# Reading an antibody interface with GrlR, mutation by mutation

## The starting design

The starting design is an antibody Fv modelled against strands and neighbouring loops of GrlR, a negative regulator of type III secretion in Enterobacterales. Every verdict on binding here, like every structure, comes from computation rather than measurement.

Target: MKNGLYAVNFRSNNQDYGSGIVSVNNDAVNGGDFGFYYQGKFSGNQIKLSVRQFNSNAQSVFGPLNNFHLILSISDEGNNGYLLEGHVAENASFRLQVTAKKVADLTC

Starting Fv: VH: EVQLVQSGAEVKKPGSSVKVSCKASGGTFSDSKISWVRQAPGQGLEWMGAIKVMYGTTNYAQKFQGRVTITADESTSTAYMELSSLRSEDTAVYYCARRDGYIPDAYYWGQGTLVTVSS VL: NFMLTQPHSVSESPGKTVTISCTRSSGRIDKFNVQWYQQRPGSAPTTVIYENNKRPSGVPDRFSGSIDSSSNSASLTISGLKTEDEADYYCQSVSVSKPGKIFGGGTKLTVL

Modelled complex:
Amino acid sequence: MKNGLYAVNFRSNNQDYGSGIVSVNNDAVNGGDFGFYYQGKFSGNQIKLSVRQFNSNAQSVFGPLNNFHLILSISDEGNNGYLLEGHVAENASFRLQVTAKKVADLTC
Amino acid sequence: EVQLVQSGAEVKKPGSSVKVSCKASGGTFSDSKISWVRQAPGQGLEWMGAIKVMYGTTNYAQKFQGRVTITADESTSTAYMELSSLRSEDTAVYYCARRDGYIPDAYYWGQGTLVTVSS
Amino acid sequence: NFMLTQPHSVSESPGKTVTISCTRSSGRIDKFNVQWYQQRPGSAPTTVIYENNKRPSGVPDRFSGSIDSSSNSASLTISGLKTEDEADYYCQSVSVSKPGKIFGGGTKLTVL
Repeated sequence: MKNGLYAVNFRSNNQDYGSGIVSVNNDAVNGGDFGFYYQGKFSGNQIKLSVRQFNSNAQSVFGPLNNFHLILSISDEGNNGYLLEGHVAENASFRLQVTAKKVADLTC
Repeated sequence: EVQLVQSGAEVKKPGSSVKVSCKASGGTFSDSKISWVRQAPGQGLEWMGAIKVMYGTTNYAQKFQGRVTITADESTSTAYMELSSLRSEDTAVYYCARRDGYIPDAYYWGQGTLVTVSS
Repeated sequence: NFMLTQPHSVSESPGKTVTISCTRSSGRIDKFNVQWYQQRPGSAPTTVIYENNKRPSGVPDRFSGSIDSSSNSASLTISGLKTEDEADYYCQSVSVSKPGKIFGGGTKLTVL
């Protein structure tokens, strides 16, 4: 995944929708949304992304889950866009699809 | 047992507003996502918007942005859809549909509310 | 956004099998879950297939769903047709980038 600041949109297998922002710098991913922050590092085309609640009034797209890991595989969709798909590491029945579109270069 | 009971049919004038209610029973209402879907006579299903009850957060279809307001009242376990600036093409059956966010195969529909917009 | 295109109507005899197609205009059908709804005349929709090929409790196993990535389409297959299967059928999918749900135009199934 190229370095940059990305807008992300995501859907769970029960069709819940969410959005957020991530930075990508040398395969390191850091970001968040209204209620959760995410951190991880790509190894090849895969990332294990830590997802942690910081707003106790927020629910994830998986309902009551507030501390979990995502195993996501990435594909290049062209035009500075990527598709990621995978599941919650702790329970593979929770699946997620993510689009990422580059919106800016990183500063420094 | 989850049930959704909607308010009765309404006849409205162009330019007015309608507010349809959807009373939920069973399950935990605060965990629900309530969606609104309409169906014009002889036509297909059209998604209008949804509310996550716990947060009160809403998402609307672009077509209805600015005209639709979806709300929920946890004390009465009731969701509402209000559509303003009514036109004749808004004549439809309006459905509420409920999904409890932790039960992926659970999806319940209300009986529908006919709204007729005529001069 | 995208469209889901279904045949306007299909018909078949009791005891036979019918397949209703649902073709996605943009984006990939196999990357986003597809649901199927049955709507009998004068009734609210009910779910017959969710997550491409899963049946809710109480839906007979003669209802099945499938995805064909090469034609960018989903299909609902109803075997052993009964007169009670006469209804409108809608497919439904989503886009990851937008919050809305998109329904197909619907297919009227007639059981002759």

Numbering is sequential along each chain. VH K33, K52 and R99 form salt bridges with target D16, while VH Y55 and Y102 rest against the loop around target Q59. In CDR-L1, VL K31 pairs with target E85, and VL N33 hydrogen-bonds to the backbone of target N13. CDR-L3 holds target R11 through backbone hydrogen bonds and sets VL V94 and V96 against the strands.

Each step is compared with the parent sequence, the best design up to that point.

## Step 1: D to N at position 31 of VH

The Fv carrying D to N at VH position 31 is predicted to outperform the parent sequence. In CDR-H1, the aspartate has no steady target contact, and the asparagine only grazes target Q59.

Elsewhere, VH K52 gains a hydrogen bond to the backbone of target Y17, VH Y55 trades packing against target N57 and Q59 for F34, and VL F32 meets target S12. The benefit may therefore be indirect. The mutation is carried forward.

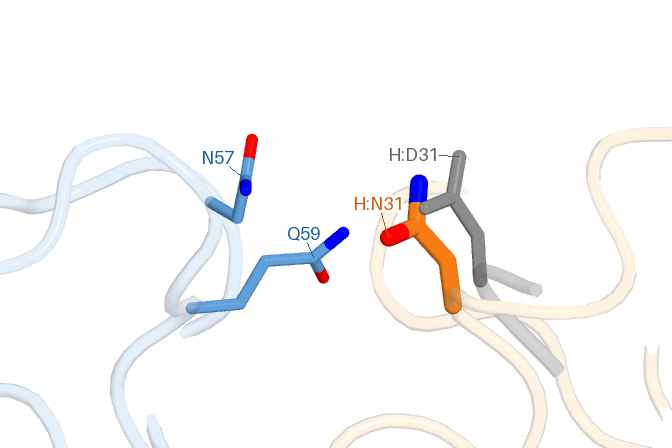
D to N at VH position 31 near target N57 and Q59, with the old binder laid onto the new pose, the old side chain gray, the new one orange and target residues blue. Only one of the repeated predictions is pictured each time, with dashes for its possible hydrogen bonds; only those that persist from model to model count as bonds in the text.

## Step 2: V to L at position 94 of VL

With V to L at VL position 94, binding is expected to be greatly reduced. The valine sits against target R11 and Q15, whereas the leucine variant cannot be placed reliably on the target. Leucine is longer and branches farther from the backbone, so it may overfill a snug space. Valine stays.

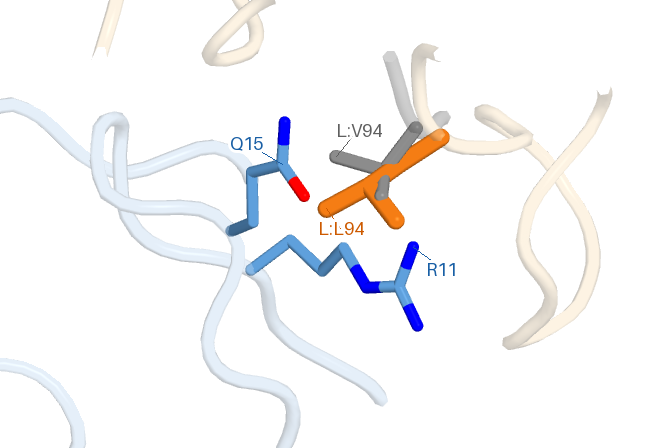
V to L at VL position 94, laid onto the earlier design's pose, with target R11 and Q15.

## Step 3: N to K at position 33 of VL

The variant with N to K at VL position 33 is modelled as a severely compromised binder. The asparagine lies against target N13 and hydrogen-bonds to its backbone through both side chain and main chain, with a further backbone bond to target Q15. The lysine variant has no dependable pose. A long, charged side chain probably cannot reproduce the short amide's geometry, and the mutation is dropped.

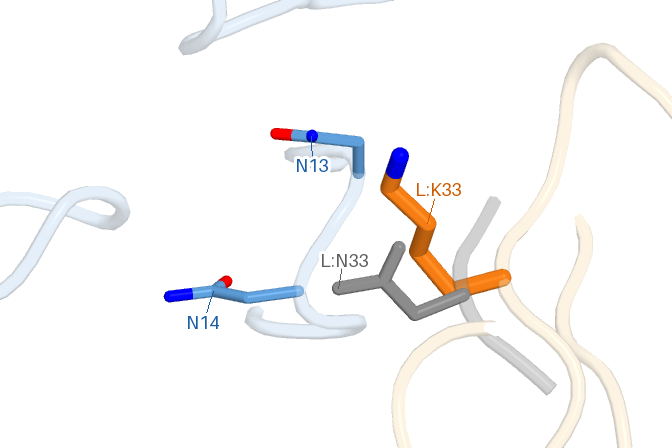
N to K at VL position 33, laid onto the earlier design's pose, with target N13 and N14.

## Step 4: V to H at position 96 of VL

Predicted affinity for V to H at VL position 96 is much lower. The valine covers target Q97, V98 and T99, but histidine yields no trustworthy bound arrangement. A flat, polar ring plausibly fits this strand surface less well than a branched aliphatic group. The parent sequence stands.

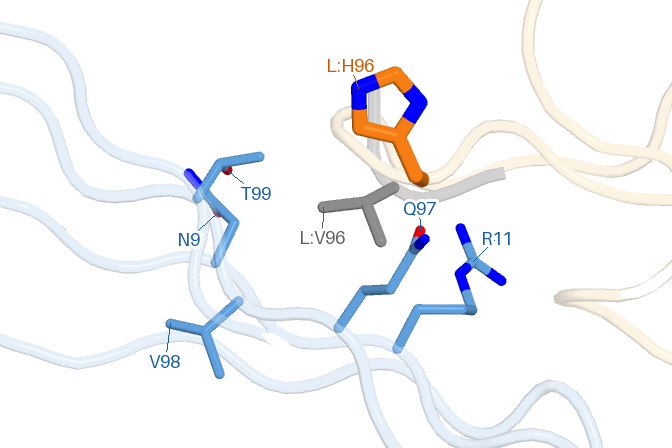
V to H at VL position 96, with target N9, R11, Q97, V98 and T99.

## Step 5: V to I at position 96 of VL

V to I at VL position 96 leaves computed binding about level with the parent sequence. Isoleucine keeps target Q97 and T99, gives up V98 and reaches F10 and R11. Like valine, it is nonpolar and branched at the beta carbon, which likely explains the tolerance. Without a clear gain, valine is retained.

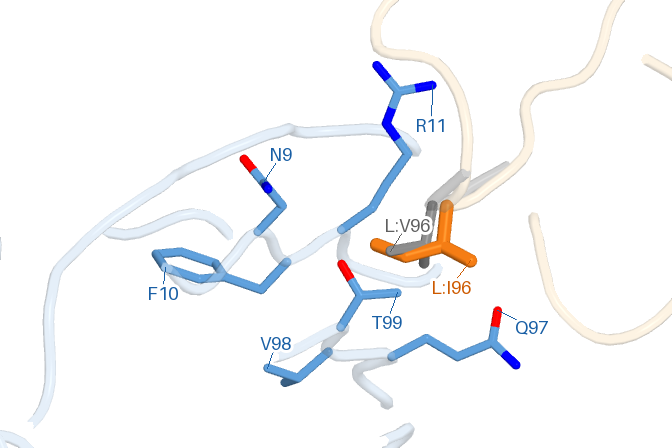
V to I at VL position 96, with target N9, F10, R11, Q97, V98 and T99.

## Step 6: V to Y at position 96 of VL

The Fv carrying Y in place of V at VL position 96 is predicted to fall far short of the parent sequence. Its placement is too uncertain to say what replaces valine's packing against target Q97, V98 and T99. Together with histidine, tyrosine suggests that rings suit this site poorly. It is not kept.

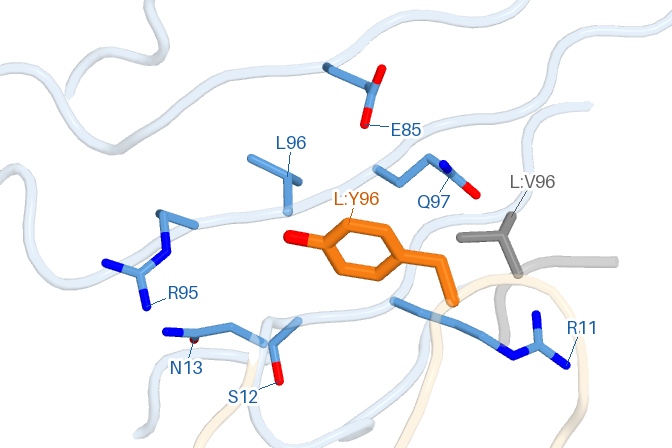
V to Y at VL position 96, with target residues including R11, E85, R95 and Q97.

## Step 7: K to F at position 31 of VL

With K to F at VL position 31, binding is expected to be greatly enhanced. The lysine offers a salt bridge to target E85. Phenylalanine instead spreads across target E85, R95, L96 and Q97, and its backbone hydrogen-bonds to R95.

VL R28 takes over the salt bridge, although it also comes near the like charge of target R95, and VL D30 gains a backbone hydrogen bond to that arginine. CDR-L1 thus seems to gain broad packing while keeping a partner for the acid. The mutation joins the parent sequence.

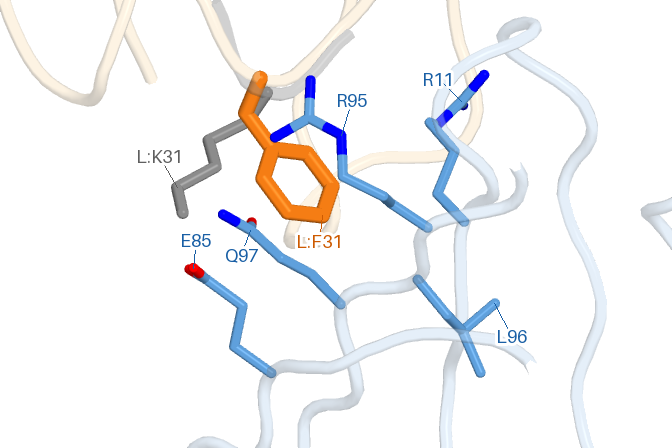
K to F at VL position 31, with target R11, E85, R95, L96 and Q97.

## Step 8: D to E at position 30 of VL

The variant with D to E at VL position 30 is modelled as roughly equivalent to the parent sequence. Both acids make the same backbone hydrogen bond to target R95. VL R28 is no longer close to that arginine's positive charge, but this brings no evident benefit. Aspartate stays.

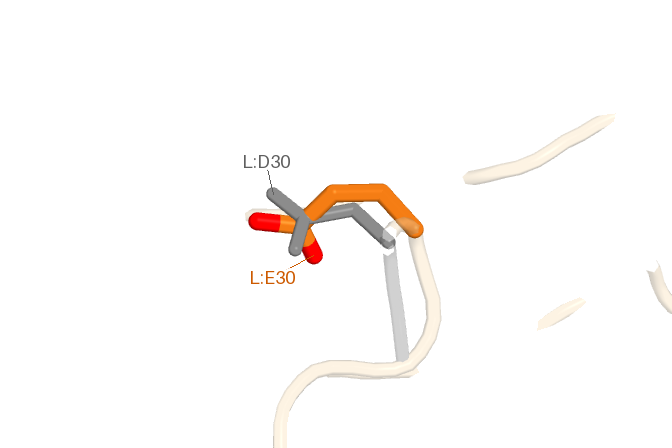
D to E at VL position 30, with no target residue close enough to draw.

## Step 9: S to E at position 95 of VL

Predicted affinity for S to E at VL position 95 is essentially unaltered. Either residue hydrogen-bonds to target R11 through its backbone, which probably explains why the added length and charge matter little. VH Y102 loses its packing against target Q59 at no apparent cost. Serine is retained.

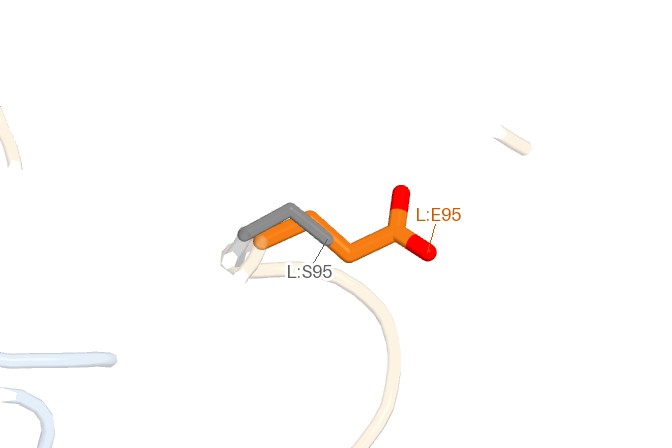
S to E at VL position 95, with no target residue near enough to appear.

## Step 10: K to G at position 101 of VL

K to G at VL position 101 brings computed binding down. The lysine only brushes target Q15, and glycine has no lasting contact.

The neighbours are more informative. VL V96 loses its packing against target R11, VL G100 loses its backbone bond to that arginine, and VL P99 leaves target Y17. New contacts from VH N59 to target Y17 and from VL F32 to target N13 apparently do not compensate. Glycine may loosen CDR-L3, and it is not kept.

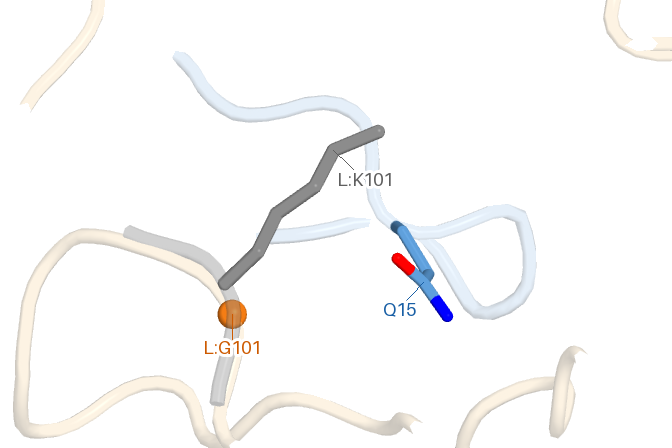
K to G at VL position 101, with target Q15.

## Step 11: D to L at position 30 of VL

The Fv carrying D to L at VL position 30 is predicted to underperform the parent sequence by a wide margin. Leucine makes no steady contact, and the backbone bonds from VL positions 30 and 31 to target R95 both disappear. VH R99 also replaces VH K52 in the salt bridge to target D16.

Since glutamate is tolerated here, an acidic side chain may help position this backbone beside the target's arginine. Aspartate remains.

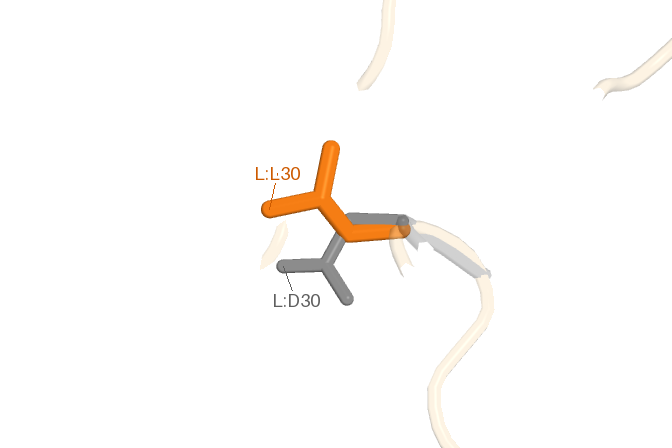
D to L at VL position 30, with the old binder laid onto the new pose and no target residue close enough to draw.

## Step 12: Q to H at position 92 of VL

With Q to H at VL position 92, binding is expected to be sharply reduced. Glutamine hydrogen-bonds to target Q15, which histidine scarcely reaches.

VL Q35 picks up a bond to target Q15, and VH R99 a salt bridge to target D16. However, VL V96 and K98 lose contacts with target R11, VL P99 leaves target Y17, and VL K101 approaches the like charge of target R11. The glutamine seems to help seat the whole loop, and it stays.

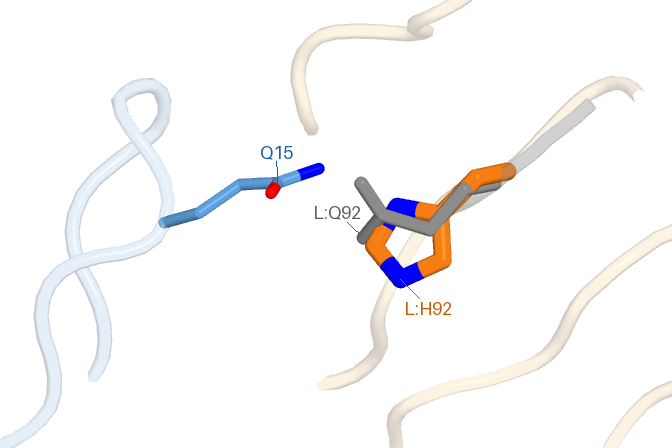
Q to H at VL position 92, with target Q15.

## Step 13: F to E at position 31 of VL

The variant with F to E at VL position 31 is modelled as a much weaker binder. Glutamate touches and hydrogen-bonds to target Q97, but loses the ring's packing against target E85, R95 and L96 and puts a negative charge beside E85. Among other shifts, the salt bridge to target D16 passes from VH K52 to VH R99.

Lost packing plus repulsion is the likely cause, consistent with lysine's earlier pairing with target E85. Phenylalanine is retained.

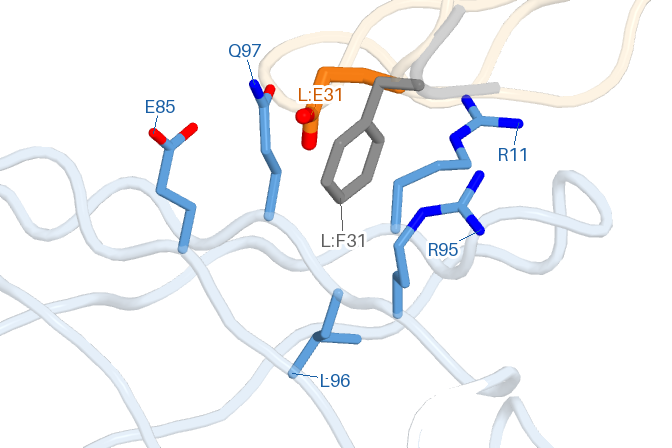
F to E at VL position 31, with target R11, E85, R95, L96 and Q97.

## Step 14: V to H at position 96 of VL, alongside VL F31

Predicted affinity for V to H at VL position 96 is lower in this parent sequence too. This time the variant can be placed: valine contacts target F10, R11, Q97, V98 and T99, while histidine keeps only Q97. The penalty is milder than in step 4, perhaps because VL F31 now steadies the complex. Valine stays.

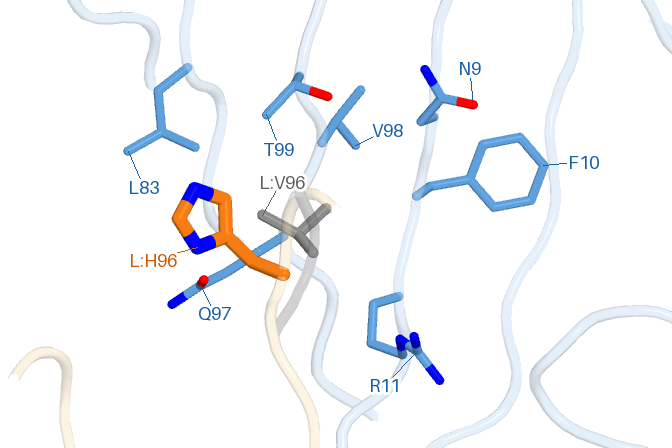
V to H at VL position 96, with target residues including F10, R11, Q97, V98 and T99.

## Step 15: S to Y at position 97 of VL

S to Y at VL position 97 brings computed binding up. Serine has no steady partner, whereas tyrosine lies against target E77 and T99 and hydrogen-bonds to E77. A ring tipped with a hydroxyl apparently reaches surface that serine cannot.

VH Y102 also exchanges packing against target Q59 for N14 and F62 and gains a backbone bond to N14, which may contribute. The mutation is carried forward.

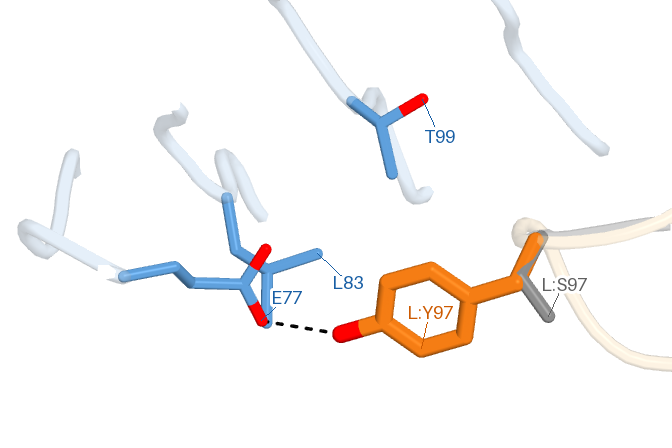
S to Y at VL position 97, with target E77, L83 and T99.

## The final design

The best design combines D to N at VH position 31, K to F at VL position 31 and S to Y at VL position 97. It is predicted to bind far better than the start, and its interface is modelled with confidence.

Final Fv: VH: EVQLVQSGAEVKKPGSSVKVSCKASGGTFSNSKISWVRQAPGQGLEWMGAIKVMYGTTNYAQKFQGRVTITADESTSTAYMELSSLRSEDTAVYYCARRDGYIPDAYYWGQGTLVTVSS VL: NFMLTQPHSVSESPGKTVTISCTRSSGRIDFFNVQWYQQRPGSAPTTVIYENNKRPSGVPDRFSGSIDSSSNSASLTISGLKTEDEADYYCQSVSVYKPGKIFGGGTKLTVL

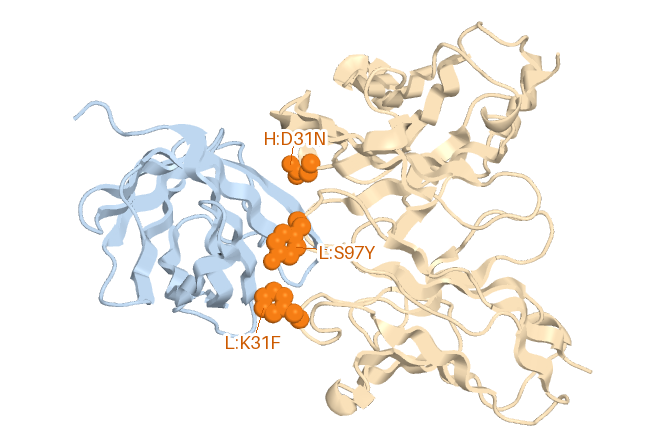
The whole final complex, with the target pale blue, the binder pale orange and side chains that differ from the start as orange spheres.

## What GrlR wants from a binder

The predictions favor aromatic side chains at two sites: phenylalanine at VL position 31, across target E85, R95, L96 and Q97, and tyrosine at VL position 97, beside target E77 and T99. Near target R11 they favor compact aliphatic residues, with valine at VL position 94 and valine or isoleucine at VL position 96. The amides of VL N33 and Q92 suit target N13 and Q15.

Among supporting positions, they favor an acid at VL position 30, lysine at VL position 101 and asparagine at VH position 31, while VL position 95 accepts serine or glutamate. VH also supplies K52 and R99 around target D16, and Y55 and Y102 against the target's loops, although no step tests those residues.

The predictions argue against rings at VL position 96, leucine at VL positions 30 and 94, lysine at VL position 33, histidine at VL position 92, glycine at VL position 101, and a negative charge facing target E85 from VL position 31.